A nanobody against a Clostridium recombinase family protein

The starting design is a 112-residue nanobody that sits against a recombinase family protein from Clostridium, using all three CDR loops and part of its framework. The structures and effects described here come from computer prediction, not measurement, and real binding may differ.

Target sequence: MALIGYARVSKKDQNLDRQVDQLKEYGIPKRNMYVEKYSGTSKDRPMLKKMLEELESNDIVVVVDITRISRSSKDLLGLVDEIKEKGASIKSLKGI

Starting nanobody: EVQLVESGGGLVQAGGSLRLSCVASGITSSNNALAWYRQPPGNERDWVATITVRDTYYADSVKGRFTVSRDNAKNTLYLQMNSLEPEDTATYYCWDLWHNIWGQGTLVTVSS

Backbone model:
Amino acid sequence: MALIGYARVSKKDQNLDRQVDQLKEYGIPKRNMYVEKYSGTSKDRPMLKKMLEELESNDIVVVVDITRISRSSKDLLGLVDEIKEKGASIKSLKGI
Amino acid sequence: EVQLVESGGGLVQAGGSLRLSCVASGITSSNNALAWYRQPPGNERDWVATITVRDTYYADSVKGRFTVSRDNAKNTLYLQMNSLEPEDTATYYCWDLWHNIWGQGTLVTVSS
């Protein structure tokens, strides 16, 4: 039903701006963006948790690079399963 | 500022085909995602299809029968509907996801 953007940056604001721009160019409006900034010391992902809480059936979660949103293959599989359990799907812009 | 006008609805027999159009007018500087929704009589509005700059997405109920496309030169969104079923009877709406703007709708009636 909605295009949902998730962007995660552990470095410069320029890297975050580029991911957000790529998601906007794909078609995701700014109001549907969930943006994670790290201080380098926090393991929490409050924007990911908020996104998952608000996720509805038929929503499409779009990320620039799915390999950068998870620290492990197990964590990634858990995320994909949670998205699918809500009736949504995930799309990576890199990998096509 | 942006207006959406759907057309192409009508009466069609089951198994038939119909092509809907949605023409966008006004300021459209960034219109990268457009969608079709439908509202069956007495029911809520259901998602049908979405097109982005490079991808298309379909509800399971219409996969393989419906094709969303667009002509950016004409600012027009299309929905090609094939193998129509009575359950496809609805008012069809286009939606500009970027501007959060809806069209007026066009009625499609599929008879047996």
């Amino acid at each position: 039903m909605a295009l949902i953007g998730y962007a995660r940056v552990s470095k410069k604001d320029q890297n975050l701006d580029r991911q957000v721009d790529q998601l906007k160019e794909y078609g995701i409006p700014k109001r549907n963006m969930y943006v994670e900034k790290y201080s380098g010391t926090s393991k929490d992902r409050p924007m990911l948790k908020k996104m998952l809480e608000e996720l509805e059936s038929n929503d499409i979660v779009v990320v620039v690079d799915i390999t950068r949103i998870s620290r492990s293959s197990k964590d990634l599989l858990g995320l994909v399963d949670e998205i699918k359990e809500k009736g949504a799907s995930i799309k990576s812009l890199k990998g096509i | 500022e942006v207006q959406l006008v759907e057309s192409g609805g009508g009466l069609v027999q089951a198994g038939g085909s119909l092509r809907l159009s949605c023409v966008a007018s006004g300021i459209t500087s960034s219109n990268n995602a457009l969608a079709w929704y439908r509202q069956p009589p007495g029911n809520e509005r259901d998602w049908v299809a979405t097109i982005t700059v490079r991808d298309t997405y379909y509800a399971d109920s219409v996969k393989g029968r419906f094709t969303v496309s667009r002509d950016n030169a004409k600012n027009t969104l299309y929905l090609q509907m094939n193998s129509l079923e009575p359950e496809d009877t609805a008012t069809y709406y286009c939606w500009d996801l970027w501007h959060n703007i809806w069209g007026q709708g066009t009625l499609v009636t599929v008879s047996s």

Residues are numbered sequentially along each chain, with no antibody numbering scheme. The nanobody's CDR2 gathers around Y26, a helix residue of the target, and reaches the target's strand residues L3, I60 and K91. CDR1 lies by the target's E25 and G27, and CDR3 by the target loop carrying P29 and R31. Framework residues Y37 and W47 meet the target's M1. Every substitution is in the nanobody, and each mutant is compared with the parent, the best design so far.

Problem: I need a binder at least as good as the parent. Does V53S clear that bar?

Solution: Yes, it is predicted to surpass it. In CDR2, V53 rests against the target's Y26 and shares a backbone hydrogen bond with it. Serine keeps both contacts and adds hydrogen bonds to the backbone of the target's E25 and Y26, while the nanobody's N31 settles against E25. A small hydroxyl side chain probably suits this exposed backbone better than valine's methyl groups. V53S is carried forward.

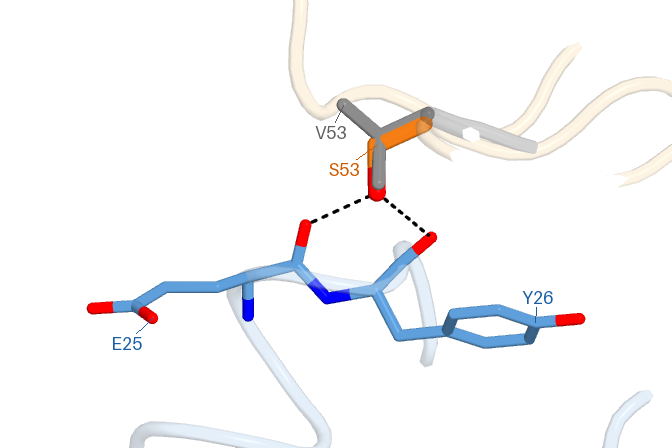
V53S beside the target's E25 and Y26, with the old side chain gray, the new one orange and target residues blue. Each close-up shows one of several predicted models, with close polar atoms joined by dashes; only those that persist from model to model count as bonds in the text.

Problem: Should I worry about what Y57R does to binding?

Solution: Yes, binding is predicted to worsen greatly. Y57 in CDR2 hydrogen-bonds to the target's Y26 and leans on its I60. With arginine, no reliable binding pose emerges. A flexible, charged chain may be a poor stand-in for a ring against this nonpolar strand residue.

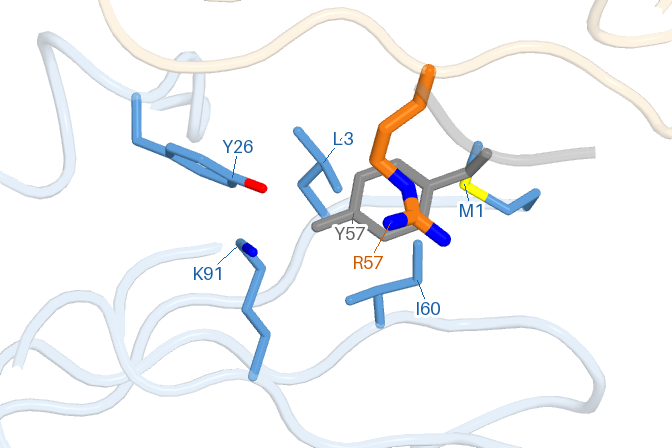
Y57R with the target's M1, L3, Y26, I60 and K91.

Problem: Does Y57S improve binding, or is it a liability?

Solution: It is a large predicted liability, leaving the placement of the nanobody uncertain. Serine has a hydroxyl, as tyrosine does, but is probably too short to reach the target's Y26 or cover its I60.

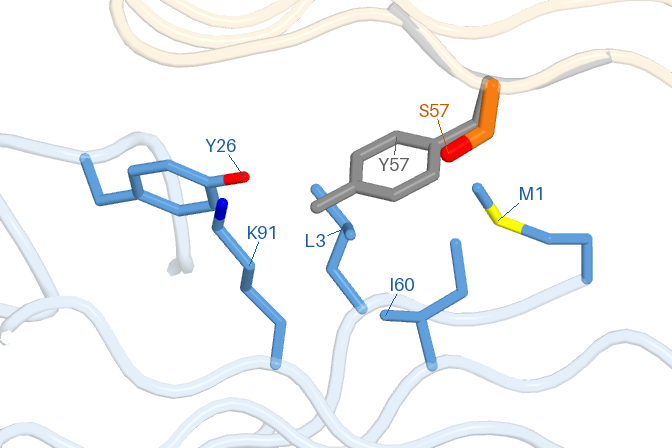
Y57S, laid onto the parent's pose, near the target's Y26, I60 and K91.

Problem: Is binding better after T52R, or not?

Solution: It is not; the prediction is far worse. T52 in CDR2 nestles against the target's L3 and Y26, and the mutant has no dependable pose. This largely nonpolar spot probably cannot accommodate a long, charged side chain.

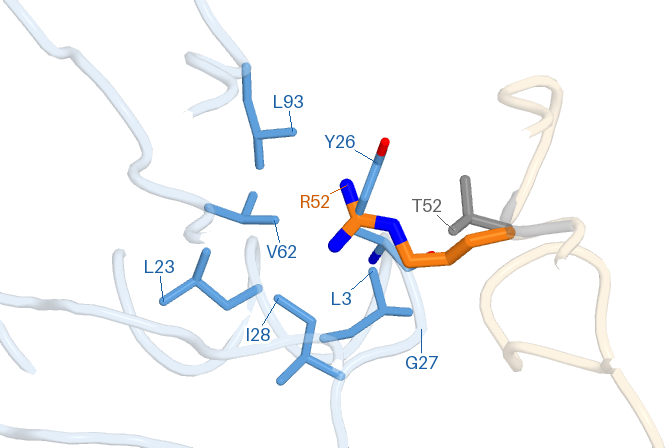
T52R, laid onto the parent's pose, among target residues including L3, Y26 and V62.

Problem: Is N31K+T52V+Y57P a gain or a loss for binding?

Solution: Seemingly a large loss, with no convincing predicted complex. In the parent, N31 of CDR1 touches the target's E25, T52 meets its L3 and Y26, and Y57 meets its Y26 and I60. Losing the tyrosine is a plausible cause, given the earlier mutants there, but the three substitutions cannot be separated.

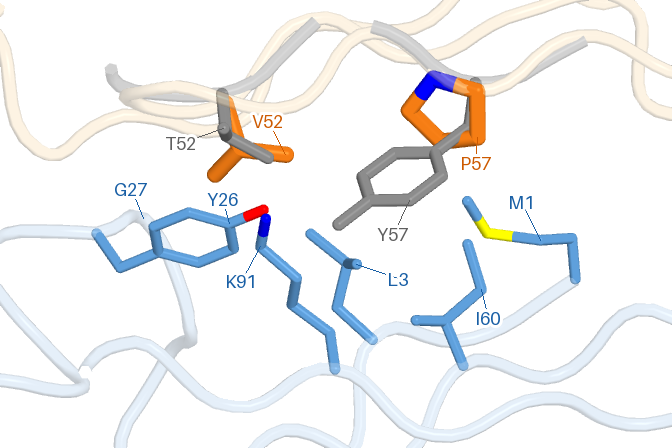
Y57P and T52V, laid onto the parent's pose, near the target's L3, Y26 and I60.

Problem: If W95F+L97M+W98E were the only difference from the parent, would binding stay the same?

Solution: No, it is expected to fall sharply, and no firm pose is found. All three sit in CDR3. W95 only grazes the target's R31, L97 lies against its L3, and W98 covers its K24, I28 and P29; the latter two also hydrogen-bond to R31 through their backbones. Reshaping so much of the loop may unsettle it, though no single substitution can be blamed.

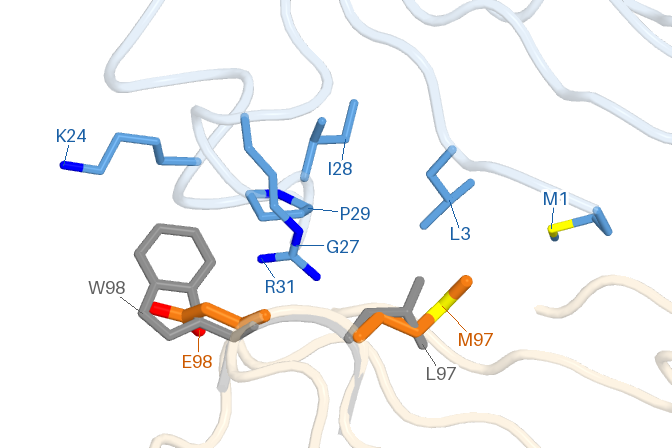
L97M and W98E, laid onto the parent's pose, near the target's L3, P29 and R31.

Problem: Does A33T+T50I+N100Y at least match the parent?

Solution: No, it is predicted to fall far short. A33 in CDR1 touches the target's G27, T50 in CDR2 its M1, and N100 in CDR3 its R31. The mutant cannot be placed with confidence. All three side chains grow, so crowding is possible, but where is unclear.

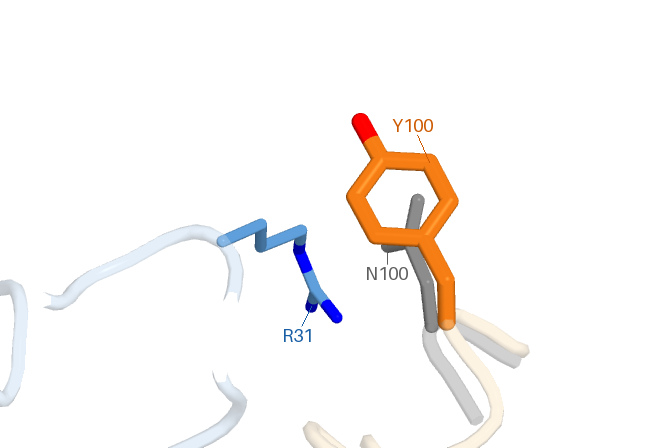
N100Y, laid onto the parent's pose, beside the target's R31.

Problem: Is S53K any cause for concern?

Solution: Yes, predicted binding is much worse, without a trustworthy pose. Lysine removes the short hydroxyl side chain that bonds to the backbone of the target's E25 and Y26. Any attraction to the acidic E25 apparently fails to make up for the poorer fit.

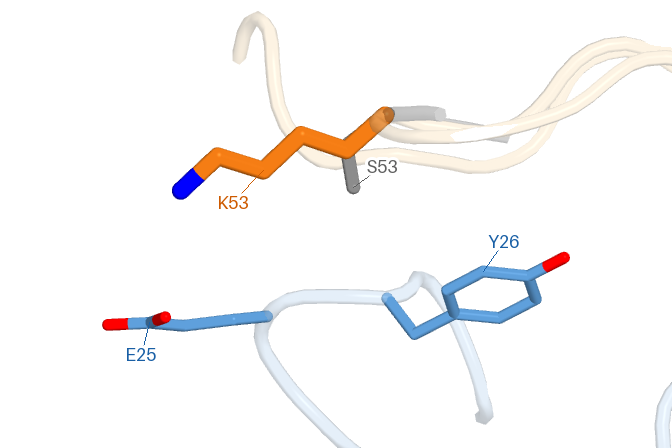
S53K beside the target's E25 and Y26.

Problem: Does Y57D help binding or hinder it?

Solution: It is predicted to hinder it severely, and the pose becomes uncertain. Aspartate might in principle pair with the target's K91, but it gives up the ring that covers I60 and carries a hydroxyl to Y26. With basic, small and acidic replacements all faring badly, the tyrosine's shape seems to be what counts.

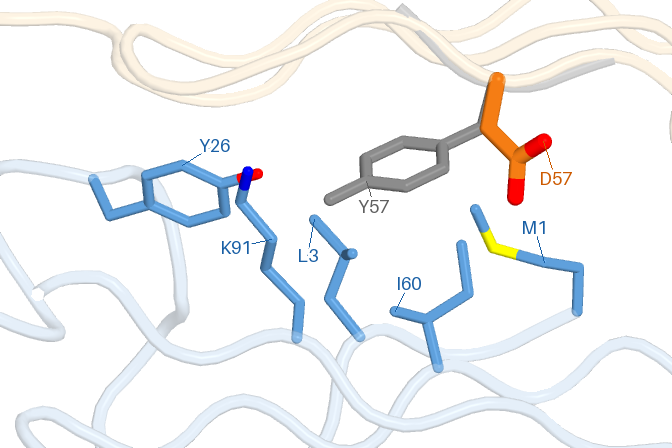
Y57D, laid onto the parent's pose, near the target's Y26, I60 and K91.

Problem: After T50R, is binding better or not?

Solution: Not better; it is computed to be far worse. T50 lies against the target's M1, and arginine leaves no credible pose. Its length and charge probably fit badly beside the methionine, which the nanobody's framework also contacts.

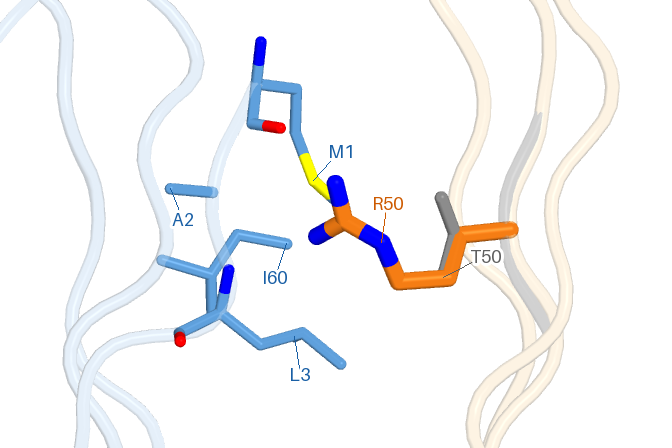
T50R, laid onto the parent's pose, with the target's M1, A2, L3 and I60.

Problem: Would you count N100E as a gain or a loss?

Solution: A predicted gain. N100 simply rests against the target's R31. Glutamate keeps that contact and adds a salt bridge, so giving this loop arginine an opposite charge likely explains the improvement. N100E joins V53S in the parent.

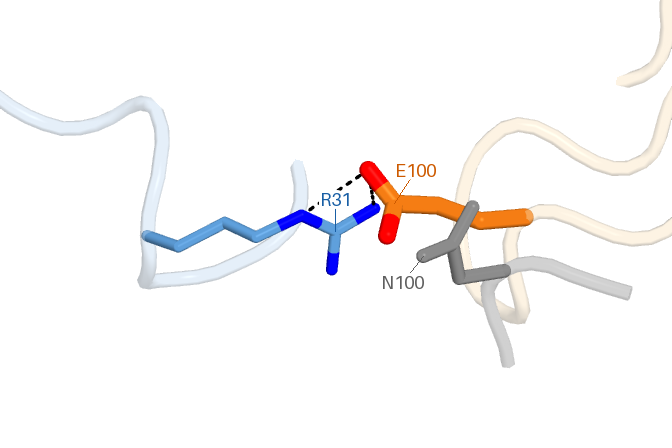
N100E beside the target's R31.

Problem: With only T52V+L97D+W98L changed, would binding remain the same?

Solution: No, it is expected to increase. V52 meets the target's L3 and Y26 as threonine did. D97 gives up leucine's contact with L3, keeps the backbone hydrogen bond to the target's R31 and forms a second salt bridge to that arginine. L98 only brushes R31, losing tryptophan's backbone bond to it and its spread over the target's K24, I28 and P29.

Elsewhere, Y57 gains contact with the target's M1, A33 eases off its G27, and S53 loses hydrogen bonds to its E25 and Y26 backbone. The new charge pair may outweigh these losses, but this mutant alone cannot assign the credit. All three substitutions are carried forward.

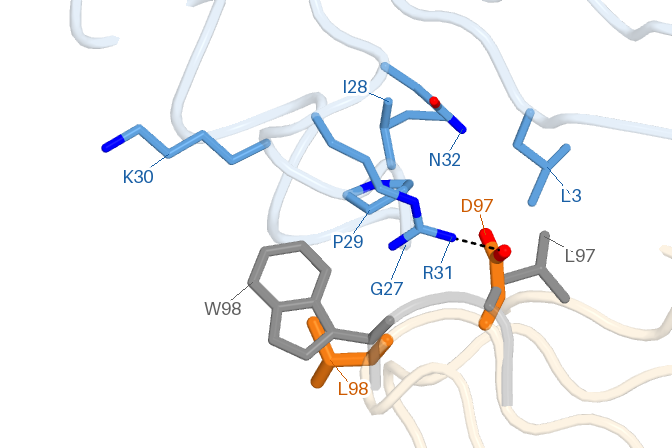
W98L and L97D near the target's L3, P29 and R31.

Problem: Does S53K+Y57F+D97Y meet the standard the parent sets?

Solution: No, it misses by a wide margin in the prediction and has no settled pose. It removes the Y57 hydroxyl that bonds to the target's Y26 and the D97 charge that pairs with its R31. It also replaces S53, beside Y26, with the lysine that fared badly alone. Any of these could contribute.

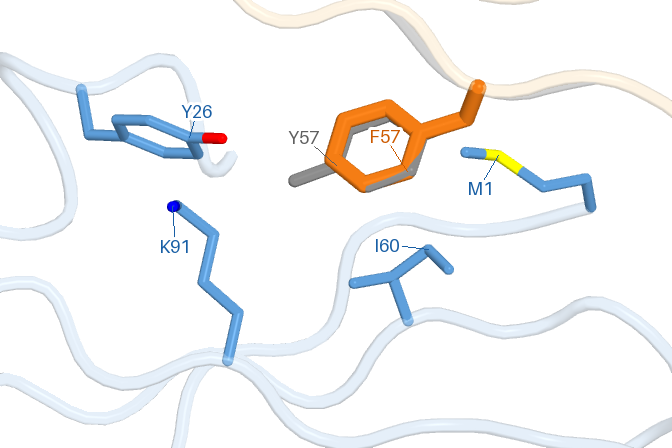
Y57F, laid onto the parent's pose, with the target's M1, Y26, I60 and K91.

Problem: Should S53A+Y57F+D97Q worry me?

Solution: Yes, binding is predicted to worsen. A53 still touches the target's Y26. F57 keeps the target's I60 and meets its K91, but loses M1 and the hydrogen bond to Y26. Q97 contacts the target's L3 and P29 and bonds to the L3 backbone, but forms no salt bridge with R31. D55 also gains packing against K91, and L98 a backbone bond to R31. These additions apparently do not repay the lost polar contacts, though each substitution's share is unknown.

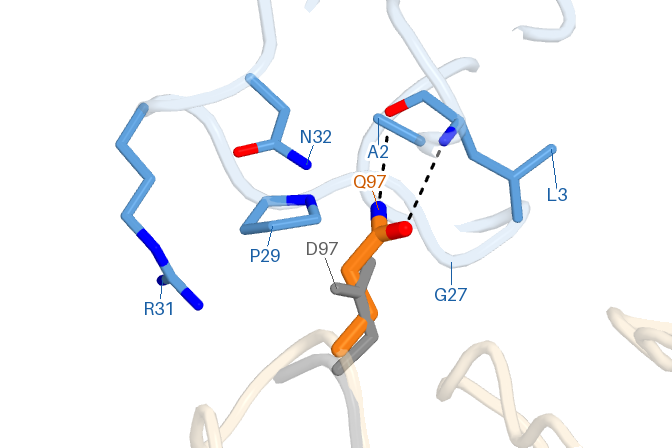
D97Q near the target's L3, P29 and R31.

Problem: Is N31I+Y57K+L98F an improvement or a liability?

Solution: A major liability, by prediction, with no reliable complex. In the parent, N31 only skims the target's E25 to G27, and L98 its R31, whereas Y57 engages its M1, Y26 and I60. That makes Y57K the natural suspect, although it is not tested alone.

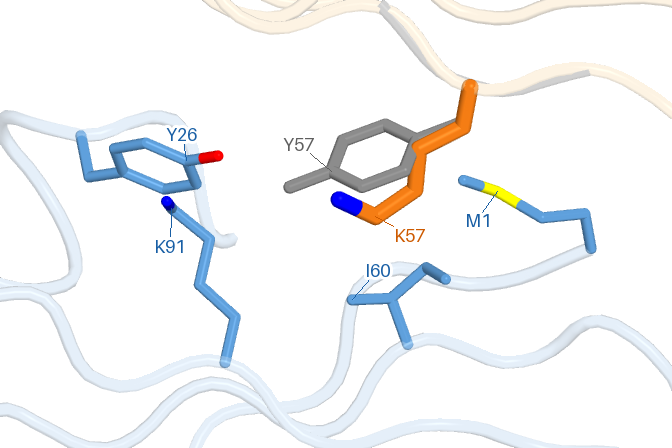
Y57K, laid onto the parent's pose, with the target's M1, Y26, I60 and K91.

Problem: Is binding better with D97L, or not?

Solution: No, it is predicted to be much worse. The restored leucine lies against the target's M1 and L3 and keeps the backbone bond to R31, but the salt bridge disappears. L98 gains contact with the target's P29, while Y57 loses M1. This single reversal shows that aspartate matters in the current parent, probably because pairing with R31 is worth more than nonpolar packing.

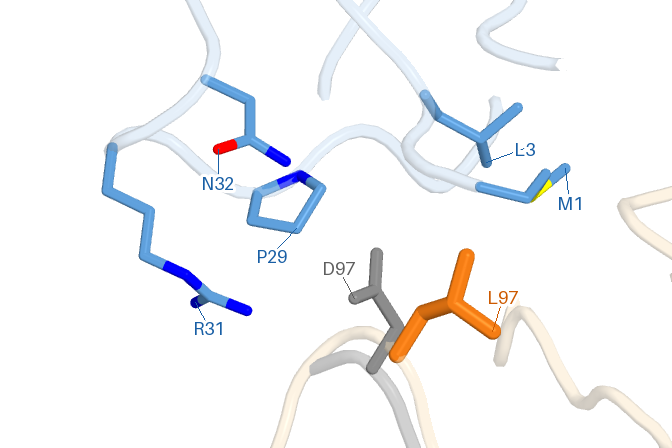
D97L near the target's M1, L3 and R31.

Problem: In your view, is S53Y a gain or a loss?

Solution: Seemingly a loss in predicted binding. Tyrosine touches the target's Y26 just as serine does, so the contacts do not explain the decline. It does fit, along with S53K, a preference for a small side chain here.

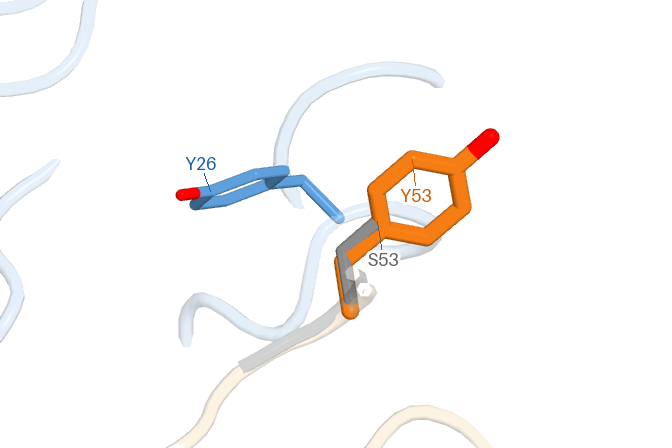
S53Y beside the target's Y26.

Problem: If A33T+V52P+Y57D were the only change, would binding hold steady?

Solution: No, it is expected to drop steeply, and the pose is unresolved. A33 makes only slight contact with the target's L3 and G27. Proline may distort CDR2 where V52 meets the target's L3 and Y26. Y57D, which removes the ring from the target's M1 and I60, fared badly alone and could be enough to explain this.

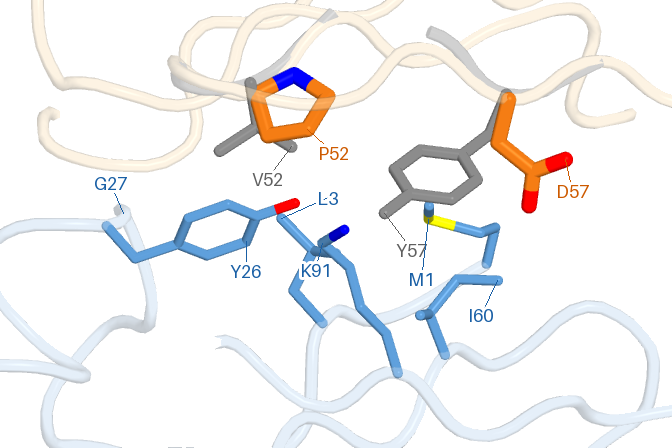
Y57D and V52P, laid onto the parent's pose, near the target's L3, Y26 and I60.

The best design overall is T52V+V53S+L97D+W98L+N100E. It is predicted to bind far better than the starting nanobody, with moderate confidence in the modelled interface.

Final nanobody: EVQLVESGGGLVQAGGSLRLSCVASGITSSNNALAWYRQPPGNERDWVATIVSRDTYYADSVKGRFTVSRDNAKNTLYLQMNSLEPEDTATYYCWDDLHEIWGQGTLVTVSS

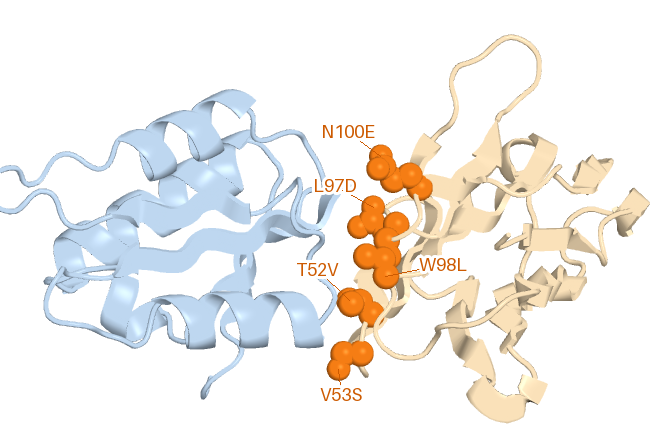
The final complex, with the target pale blue, the nanobody pale orange and side chains that differ from the start as orange spheres.

For this target, the predictions favor acidic side chains at nanobody positions 97 and 100, both paired with the target's R31. Around the target's Y26 they favor a compact valine or threonine at 52, a small serine at 53, and tyrosine at 57, whose ring meets the target's M1 and I60 while its hydroxyl bonds to Y26. The nanobody's D55 bonds to Y26 and pairs with the target's K91, and its Y37, W47 and T50 hold the target's M1, although D55, Y37 and W47 are never varied. A large ring at 98 appears dispensable in the final combination.

The predictions argue against long, positive side chains at 50, 52, 53 and 57, a bulky ring at 53, any of the tested replacements for Y57, and giving up the charge at 97 for more nonpolar contact.